Antibody Fv design against a lipocalin-like domain-containing protein from Rhodonellum

The target is a lipocalin-like domain-containing protein from Rhodonellum, with the sequence: MDQGQTEVMAGHFLVGNWTNFEYEMDAFTMEKSKNLASNVYGYSFRKDGTLIQRSNSGWCGTPPVVTSDFQGTWRILGEEVIIEAKYWGGISVQTWKVTQLSNKTLRIEILSSEYREE

The starting Fv, numbered sequentially along each chain, is: VH: EVQLQQSGPELEKPGASVKISCMASGYTSTNFFFNWVKQSNGKSLEWIGNIFPGNGETRYNQKFKDKATLTVDKSSSTAYMQLKSLTSEDSAVYYCAREEPGEYFILFRVYWGQGTSVTVSS VL: DIVMTQSPATLSVTPGDRVSLSCRASQSIDRYLHWYQQKSHESPRLLIKYGWVSDIPSRFSGSGSGSDFTLSINSVEPEDVGVYYCQNRFSDPLTFGSGTKLEIK

The predicted pose of the binder on its target:
């Protein structure tokens, strides 16, 4: 087991639940929450380097929003965060630069985004 | 980078059928869908329908359900639209557009084909 | 079918002007609306999806929800000439507005 990696992530400010996404060009903000509401987009980052991505459950271009939880992992690489998560269409791998705007708000700059099939 | 190449211009007589192709290149996934759009008189845009290549599911604007048939060939990454029983009202430019939702609130891309002109002689 | 009404039909401007293009839906579509730009002899290009900014010049912004929507350009450039369309993304059929032509005086 990678005990050192797990302890580093345990203290990371990403740990917790995040929702209320607001998009910019190649970036977005999200707000810390006690829980994730059903059928609302979000992330849950866990101390052990796992995550839950709450996102659209299938192919749909129109409402209503219906979400499912998808498993993923996150890890720190220098000052960057690597997010690998399942979604309705496969697996995505993103590299984030994270800025803490307040104790409840993060800004995520998406440095790269790739995906592959399972 | 995804590129969409549509088949060339068509000149047809009333009553004929035409099949327009839209070939995608430079991609490695089937996690997207093709939309088809009619542009009349260089301005009016109408959504015809879409198709999801993963399972072949289609959605049609009811106005076009008896006019257009959407199909896909997954092995060649090519979408097709057949227009039947052509009339002068079918003369237009027809576009295919590919929508690629990634983690769909972070990445969403749309690529358009160059359009296919269909002219139905009166 | 949801009718998308765009105004004005034509907007003649001088470079540097701030302009607003209007789109009204015949019923509430929440924020499920796209904006497209089509330049002469080109295919349409997605500018704004669901009211979000997506890989476009910062001078473009979208606003509104429910049935009234606005596309704003805070300082028009000559390359912005073209026709702008809104599209309903709330329910099928995914209807378009009739377009607003933006031209330079």

All structures and effects on binding are predictions, presumably reasonable ones, and none has been measured.

The first round combines heavy T30D/I106V with light Y50H. Heavy I106 rests against target Y23, while heavy T30 and light Y50 only graze target E117 and G61, respectively. Predicted affinity is lower, and the starting design stays. The variant cannot be placed on the target with confidence, so its contacts offer no explanation and the loss cannot be assigned to any one substitution.

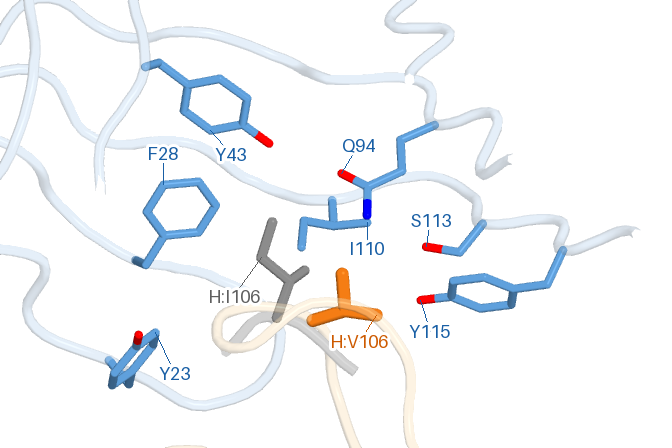
Heavy I106V is shown near target Y23, F28 and I110, with the old side chain in gray, the new one in orange and target residues in blue. Each close-up shows one of several predicted models, with close polar atoms joined by dashes; only those that persist from model to model count as bonds in the text.

The next round makes heavy E103P in CDR-H3, where the glutamate lies against target Q53 and hydrogen bonds to target S92 and Q94. The modelled interaction gets stronger, and this becomes the best design so far. The backbone at heavy P103 now hydrogen bonds with target N56, and the ring sits against target Y87 and Y115. Heavy R109 also gains a hydrogen bond to the backbone of target S113. Proline probably holds the loop in a shape suited to backbone pairing, and it spares the cost of burying a charge.

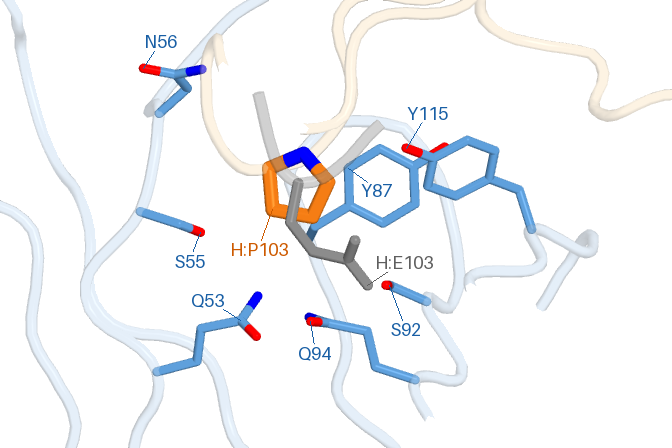
Heavy E103P is shown with target Q53, N56, Y87, S92, Q94 and Y115.

Light S91N/L94I changes two CDR-L3 residues that each brush target T62. Predicted affinity is essentially unchanged, and the pair is not kept. The new side chains are just as marginal to target T62, which suggests that conservative changes at this edge matter little.

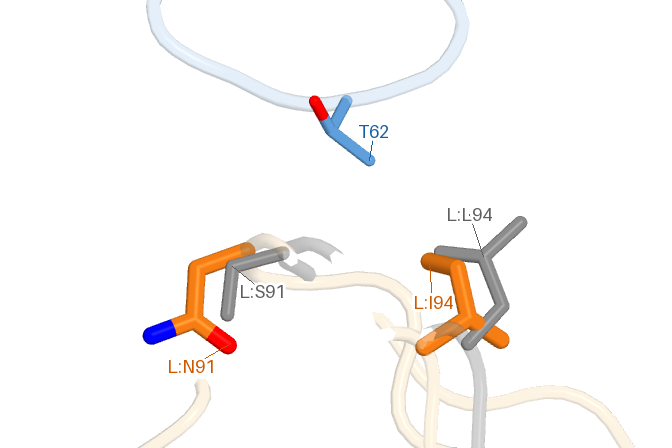
Light S91N/L94I is shown beside target T62.

Heavy Y104F removes the hydroxyl from a ring that sits among target F21, Y41, Y43, Q53 and S55 and hydrogen bonds to target Y43. Predicted affinity is higher, so the substitution is carried forward. Phenylalanine keeps the same neighbors without the hydrogen bond, and heavy P101 picks up contact with target W59. The ring seems to be what this aromatic pocket needs. A buried hydroxyl must give up its bonds to water, and here it may not have recovered that cost.

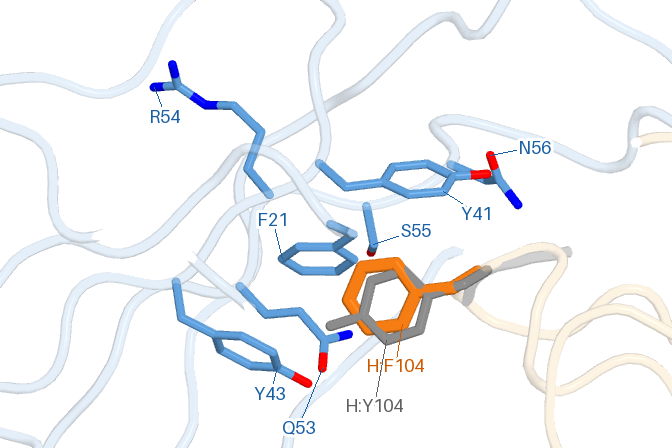
Heavy Y104F is shown among target F21, Y41, Y43, Q53 and S55.

Heavy P101M/P103K comes next, together with light S91F. Heavy P101 lies against target W59 and W88, heavy P103 pairs with target N56 and touches target Y87 and Y115, and light S91 grazes target T62. The modelled interaction gets much weaker, and all three are dropped. The pose shifts: heavy M101 meets target G61, light F91 meets target P64, and heavy K103 hydrogen bonds to target Y43, Q53 and S92. Heavy E57 and R59 gain contacts at target W59 and C60, but the pairing with target N56 is gone and heavy N31 and R109 lose contacts. Removing both prolines may loosen CDR-H3, although no substitution is isolated.

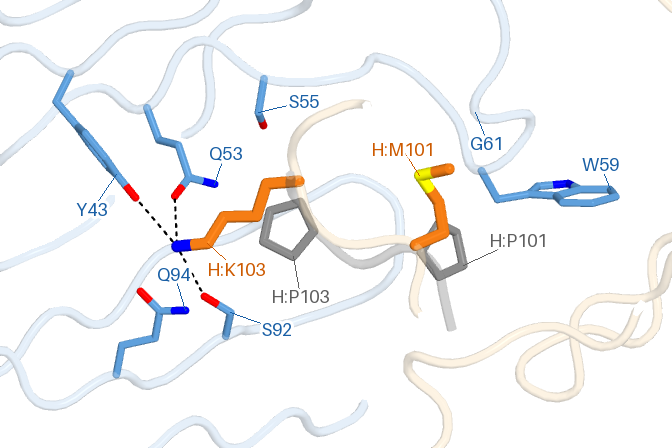
Heavy P101M/P103K is shown with target Y43, Q53, W59, G61 and S92.

Heavy F104E puts a carboxylate in place of the ring held by target F21, Y41, Y43, Q53 and S55. The result is a far lower predicted affinity, and phenylalanine stays. Glutamate still touches target F21 and Y41 and hydrogen bonds to target Y23, but it leaves the rest of the pocket, and the backbone bond from heavy F105 to target Y41 disappears. With the tyrosine comparison, this suggests that nonpolar filling is worth more here than a side-chain hydrogen bond.

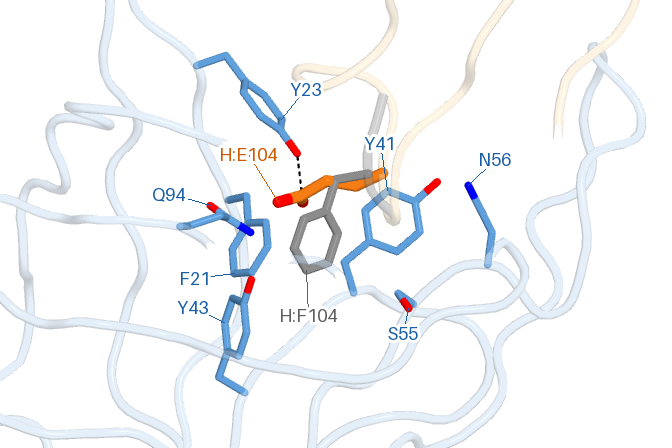
Heavy F104E is shown with target F21, Y23, Y41, Y43 and S55.

In CDR-H1, heavy N31L replaces an asparagine that touches target W88 and G89 and hydrogen bonds to the backbone of the latter. The modelled interaction gets weaker, so the asparagine is retained. Leucine reaches the same residues but cannot make the bond, which is the likely cost, since an exposed backbone group suits a polar partner. Elsewhere, light W52 gains contact with target D26 and heavy P101 loses target W59.

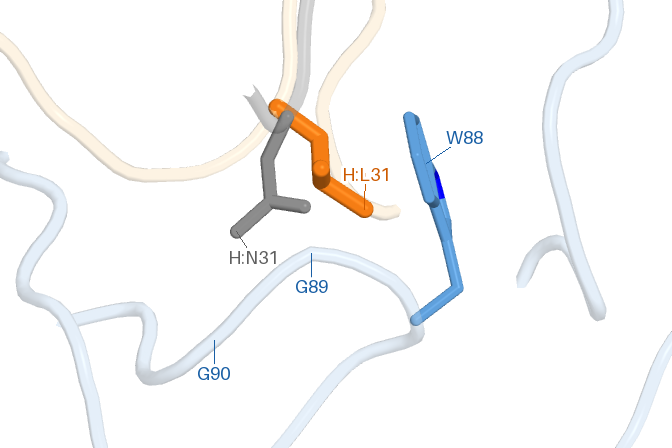
Heavy N31L is shown beside target W88, G89 and G90.

The following round pairs heavy F33L with light W52Y. Heavy F33 rests on target W59, while light W52 has no consistent partner in the best design so far. Predicted affinity comes out higher, and both are adopted. Heavy L33 still touches target W59, which gains heavy E57 as a neighbor and loses heavy P101. Light Y52 settles against target A27. The smaller side chains may fit these target loops more easily, but either substitution could account for the gain.

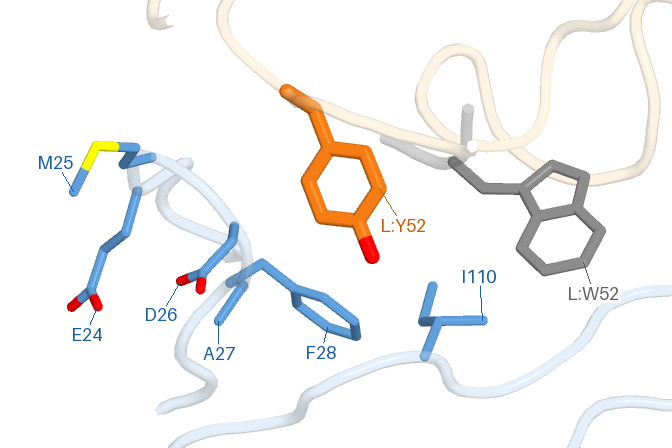
Light W52Y is shown near target D26, A27 and I110, with the old binder superimposed on the new pose.

Heavy I106Y enlarges a side chain that contacts target Y23 and F28. The modelled interaction stays about as strong, and isoleucine remains in the best design so far. Tyrosine touches target F21, Y23 and I110 but not F28. Heavy F105 gains contact with target N56, while heavy L107 loses target I110, so the gains and losses plausibly cancel.

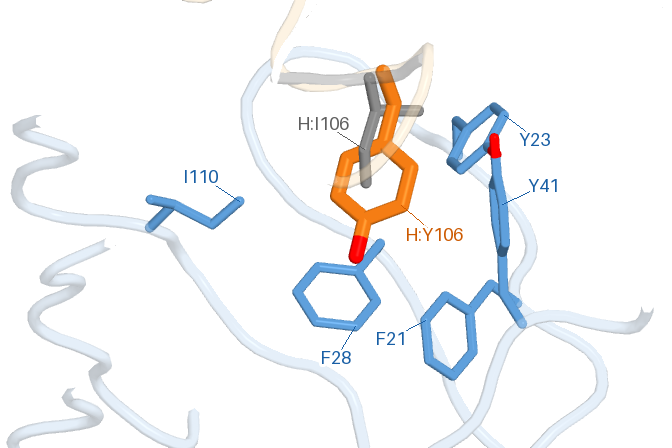
Heavy I106Y is shown with target F21, Y23, F28 and I110.

Heavy G102T adds a side chain at a position whose backbone hydrogen bonds to target W88. Predicted affinity is much lower, and the glycine is kept. The bond survives and threonine reaches target Y115, but that tyrosine loses its backbone bond with heavy L107 and its contact with heavy R109. Heavy L107 also leaves target I110. A branched residue between two prolines probably strains the loop or crowds target Y115, disturbing contacts further along.

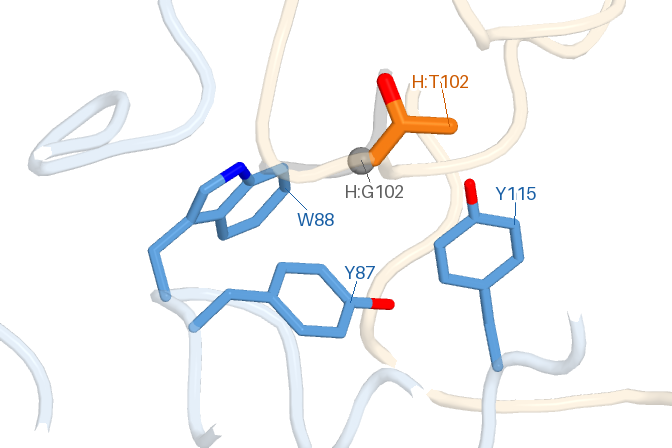
Heavy G102T is shown with target Y87, W88 and Y115.

Another round joins heavy F105Y with light R31N/G51P. Heavy F105 lies against target G61 and V65 and makes a backbone bond to target Y41. Light R31 forms a salt bridge with target E22, and light G51 just reaches target E24. The modelled interaction is weaker, and none of these is carried forward. Heavy Y105 keeps the backbone bond but loses the side-chain contacts, light N31 only skims target Y23, and light P51 sits against it. The salt bridge is gone, as is the bond from heavy L107 to target Y115. Any of these losses could contribute.

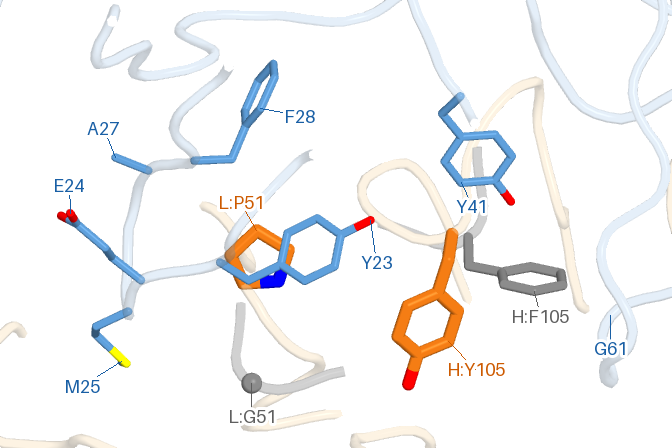
Heavy F105Y and light G51P are shown with target Y23, E24, Y41 and G61.

Heavy E100Q neutralizes a glutamate that lies against target Y115. There is little change in predicted affinity, and the glutamate stays. Glutamine keeps that contact and hydrogen bonds to target Y87, while light Y52 gains a bond to the backbone of target I110. The charge appears dispensable, and the added bonds may merely replace bonds to water.

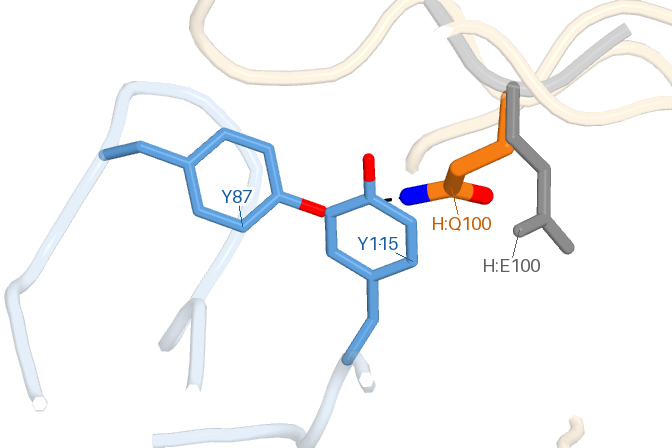
Heavy E100Q is shown with target Y87 and Y115.

Heavy F105P/I106Y is then tried with light F90Y. Heavy F105 contacts target G61 and V65 and bonds through its backbone to target Y41, heavy I106 touches target Y23 and F28, and light F90 rests on target P63. The modelled interaction gets stronger, making this the best design so far. Heavy P105 trades the hydrogen bond for direct contact with target Y41. Heavy Y106 now spans target F21, Y23, F28 and I110, the last of which heavy L107 gives up, and light Y90 stays on target P63. Since heavy I106Y alone made little difference, the gain seems to need at least one of its companions. Proline may stiffen the loop and seat the tyrosine better, but a contribution from light F90Y cannot be excluded.

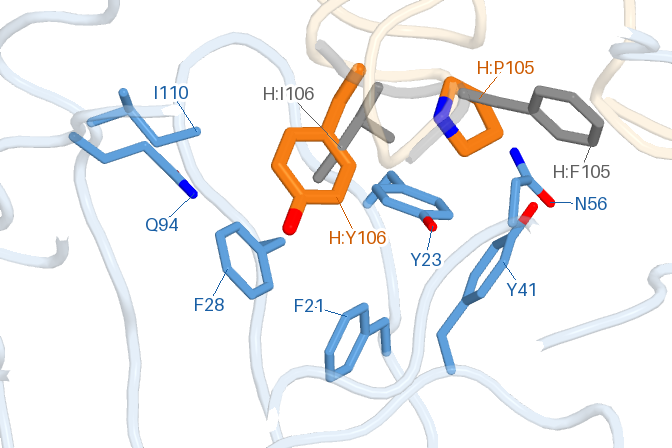
Heavy F105P/I106Y is shown with target F21, Y23, F28, Y41 and I110.

Heavy L107Y replaces a leucine that touches target Q94 and makes a backbone bond to target Y115. Predicted affinity is lower, so leucine is retained. Tyrosine hydrogen bonds to target Q94 and reaches target I110, but the backbone bond is lost. Heavy E100, P103 and Y106 also lose contact with target Y115, S92 and F21, respectively. The larger ring probably pushes the rest of the loop out of place.

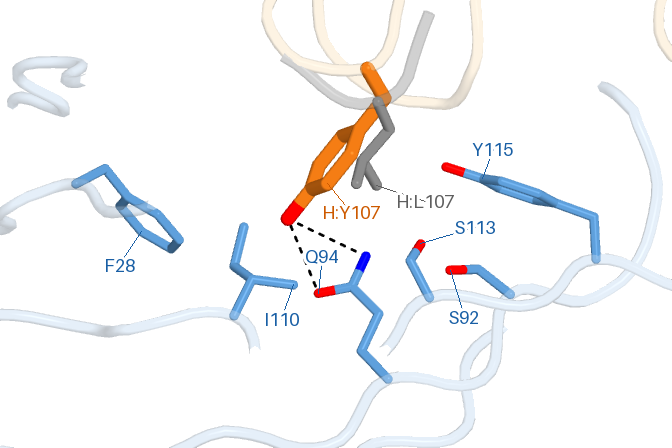
Heavy L107Y is shown with target S92, Q94, I110 and Y115.

The best design overall carries heavy F33L/E103P/Y104F/F105P/I106Y and light W52Y/F90Y. Its predicted affinity is far higher than that of the start, and its interface is modelled with confidence. Its sequence is: VH: EVQLQQSGPELEKPGASVKISCMASGYTSTNFLFNWVKQSNGKSLEWIGNIFPGNGETRYNQKFKDKATLTVDKSSSTAYMQLKSLTSEDSAVYYCAREEPGPFPYLFRVYWGQGTSVTVSS VL: DIVMTQSPATLSVTPGDRVSLSCRASQSIDRYLHWYQQKSHESPRLLIKYGYVSDIPSRFSGSGSGSDFTLSINSVEPEDVGVYYCQNRYSDPLTFGSGTKLEIK

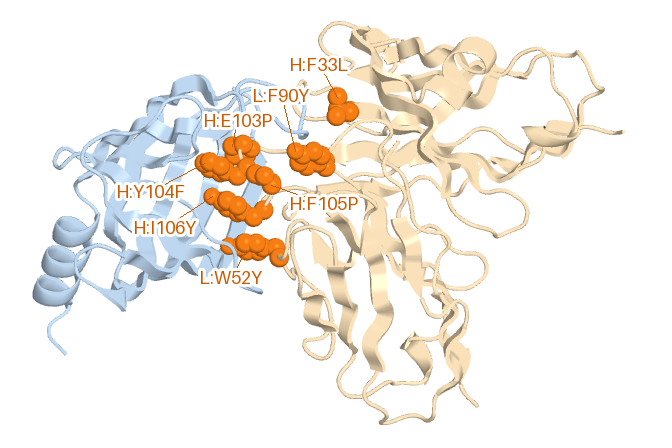
The final complex is shown with the target in pale blue, the binder in pale orange and the side chains that differ from the start as orange spheres.

For this target, the predictions favor a largely nonpolar, proline-rich CDR-H3 that bonds through its backbone to target N56, W88 and Y115. The clearest preferences are glycine at heavy 102, proline at heavy 103, phenylalanine at heavy 104 in the pocket formed by target F21, Y41 and Y43, and leucine rather than tyrosine at heavy 107. Heavy P105 and Y106 cover target Y41 and the hydrophobic patch around target Y23 and F28, though they are favored only as part of a combination.

Around this core, the predictions favor asparagine over leucine at heavy 31, next to target G89. Heavy L33 on target W59, light Y52 by target A27 and light Y90 on target P63 are supported only in combination. They disfavor charge at heavy 103 or 104 and added bulk at heavy 102 or 107. A new side-chain hydrogen bond is not expected to help if it costs the loop its fit or its backbone bonds.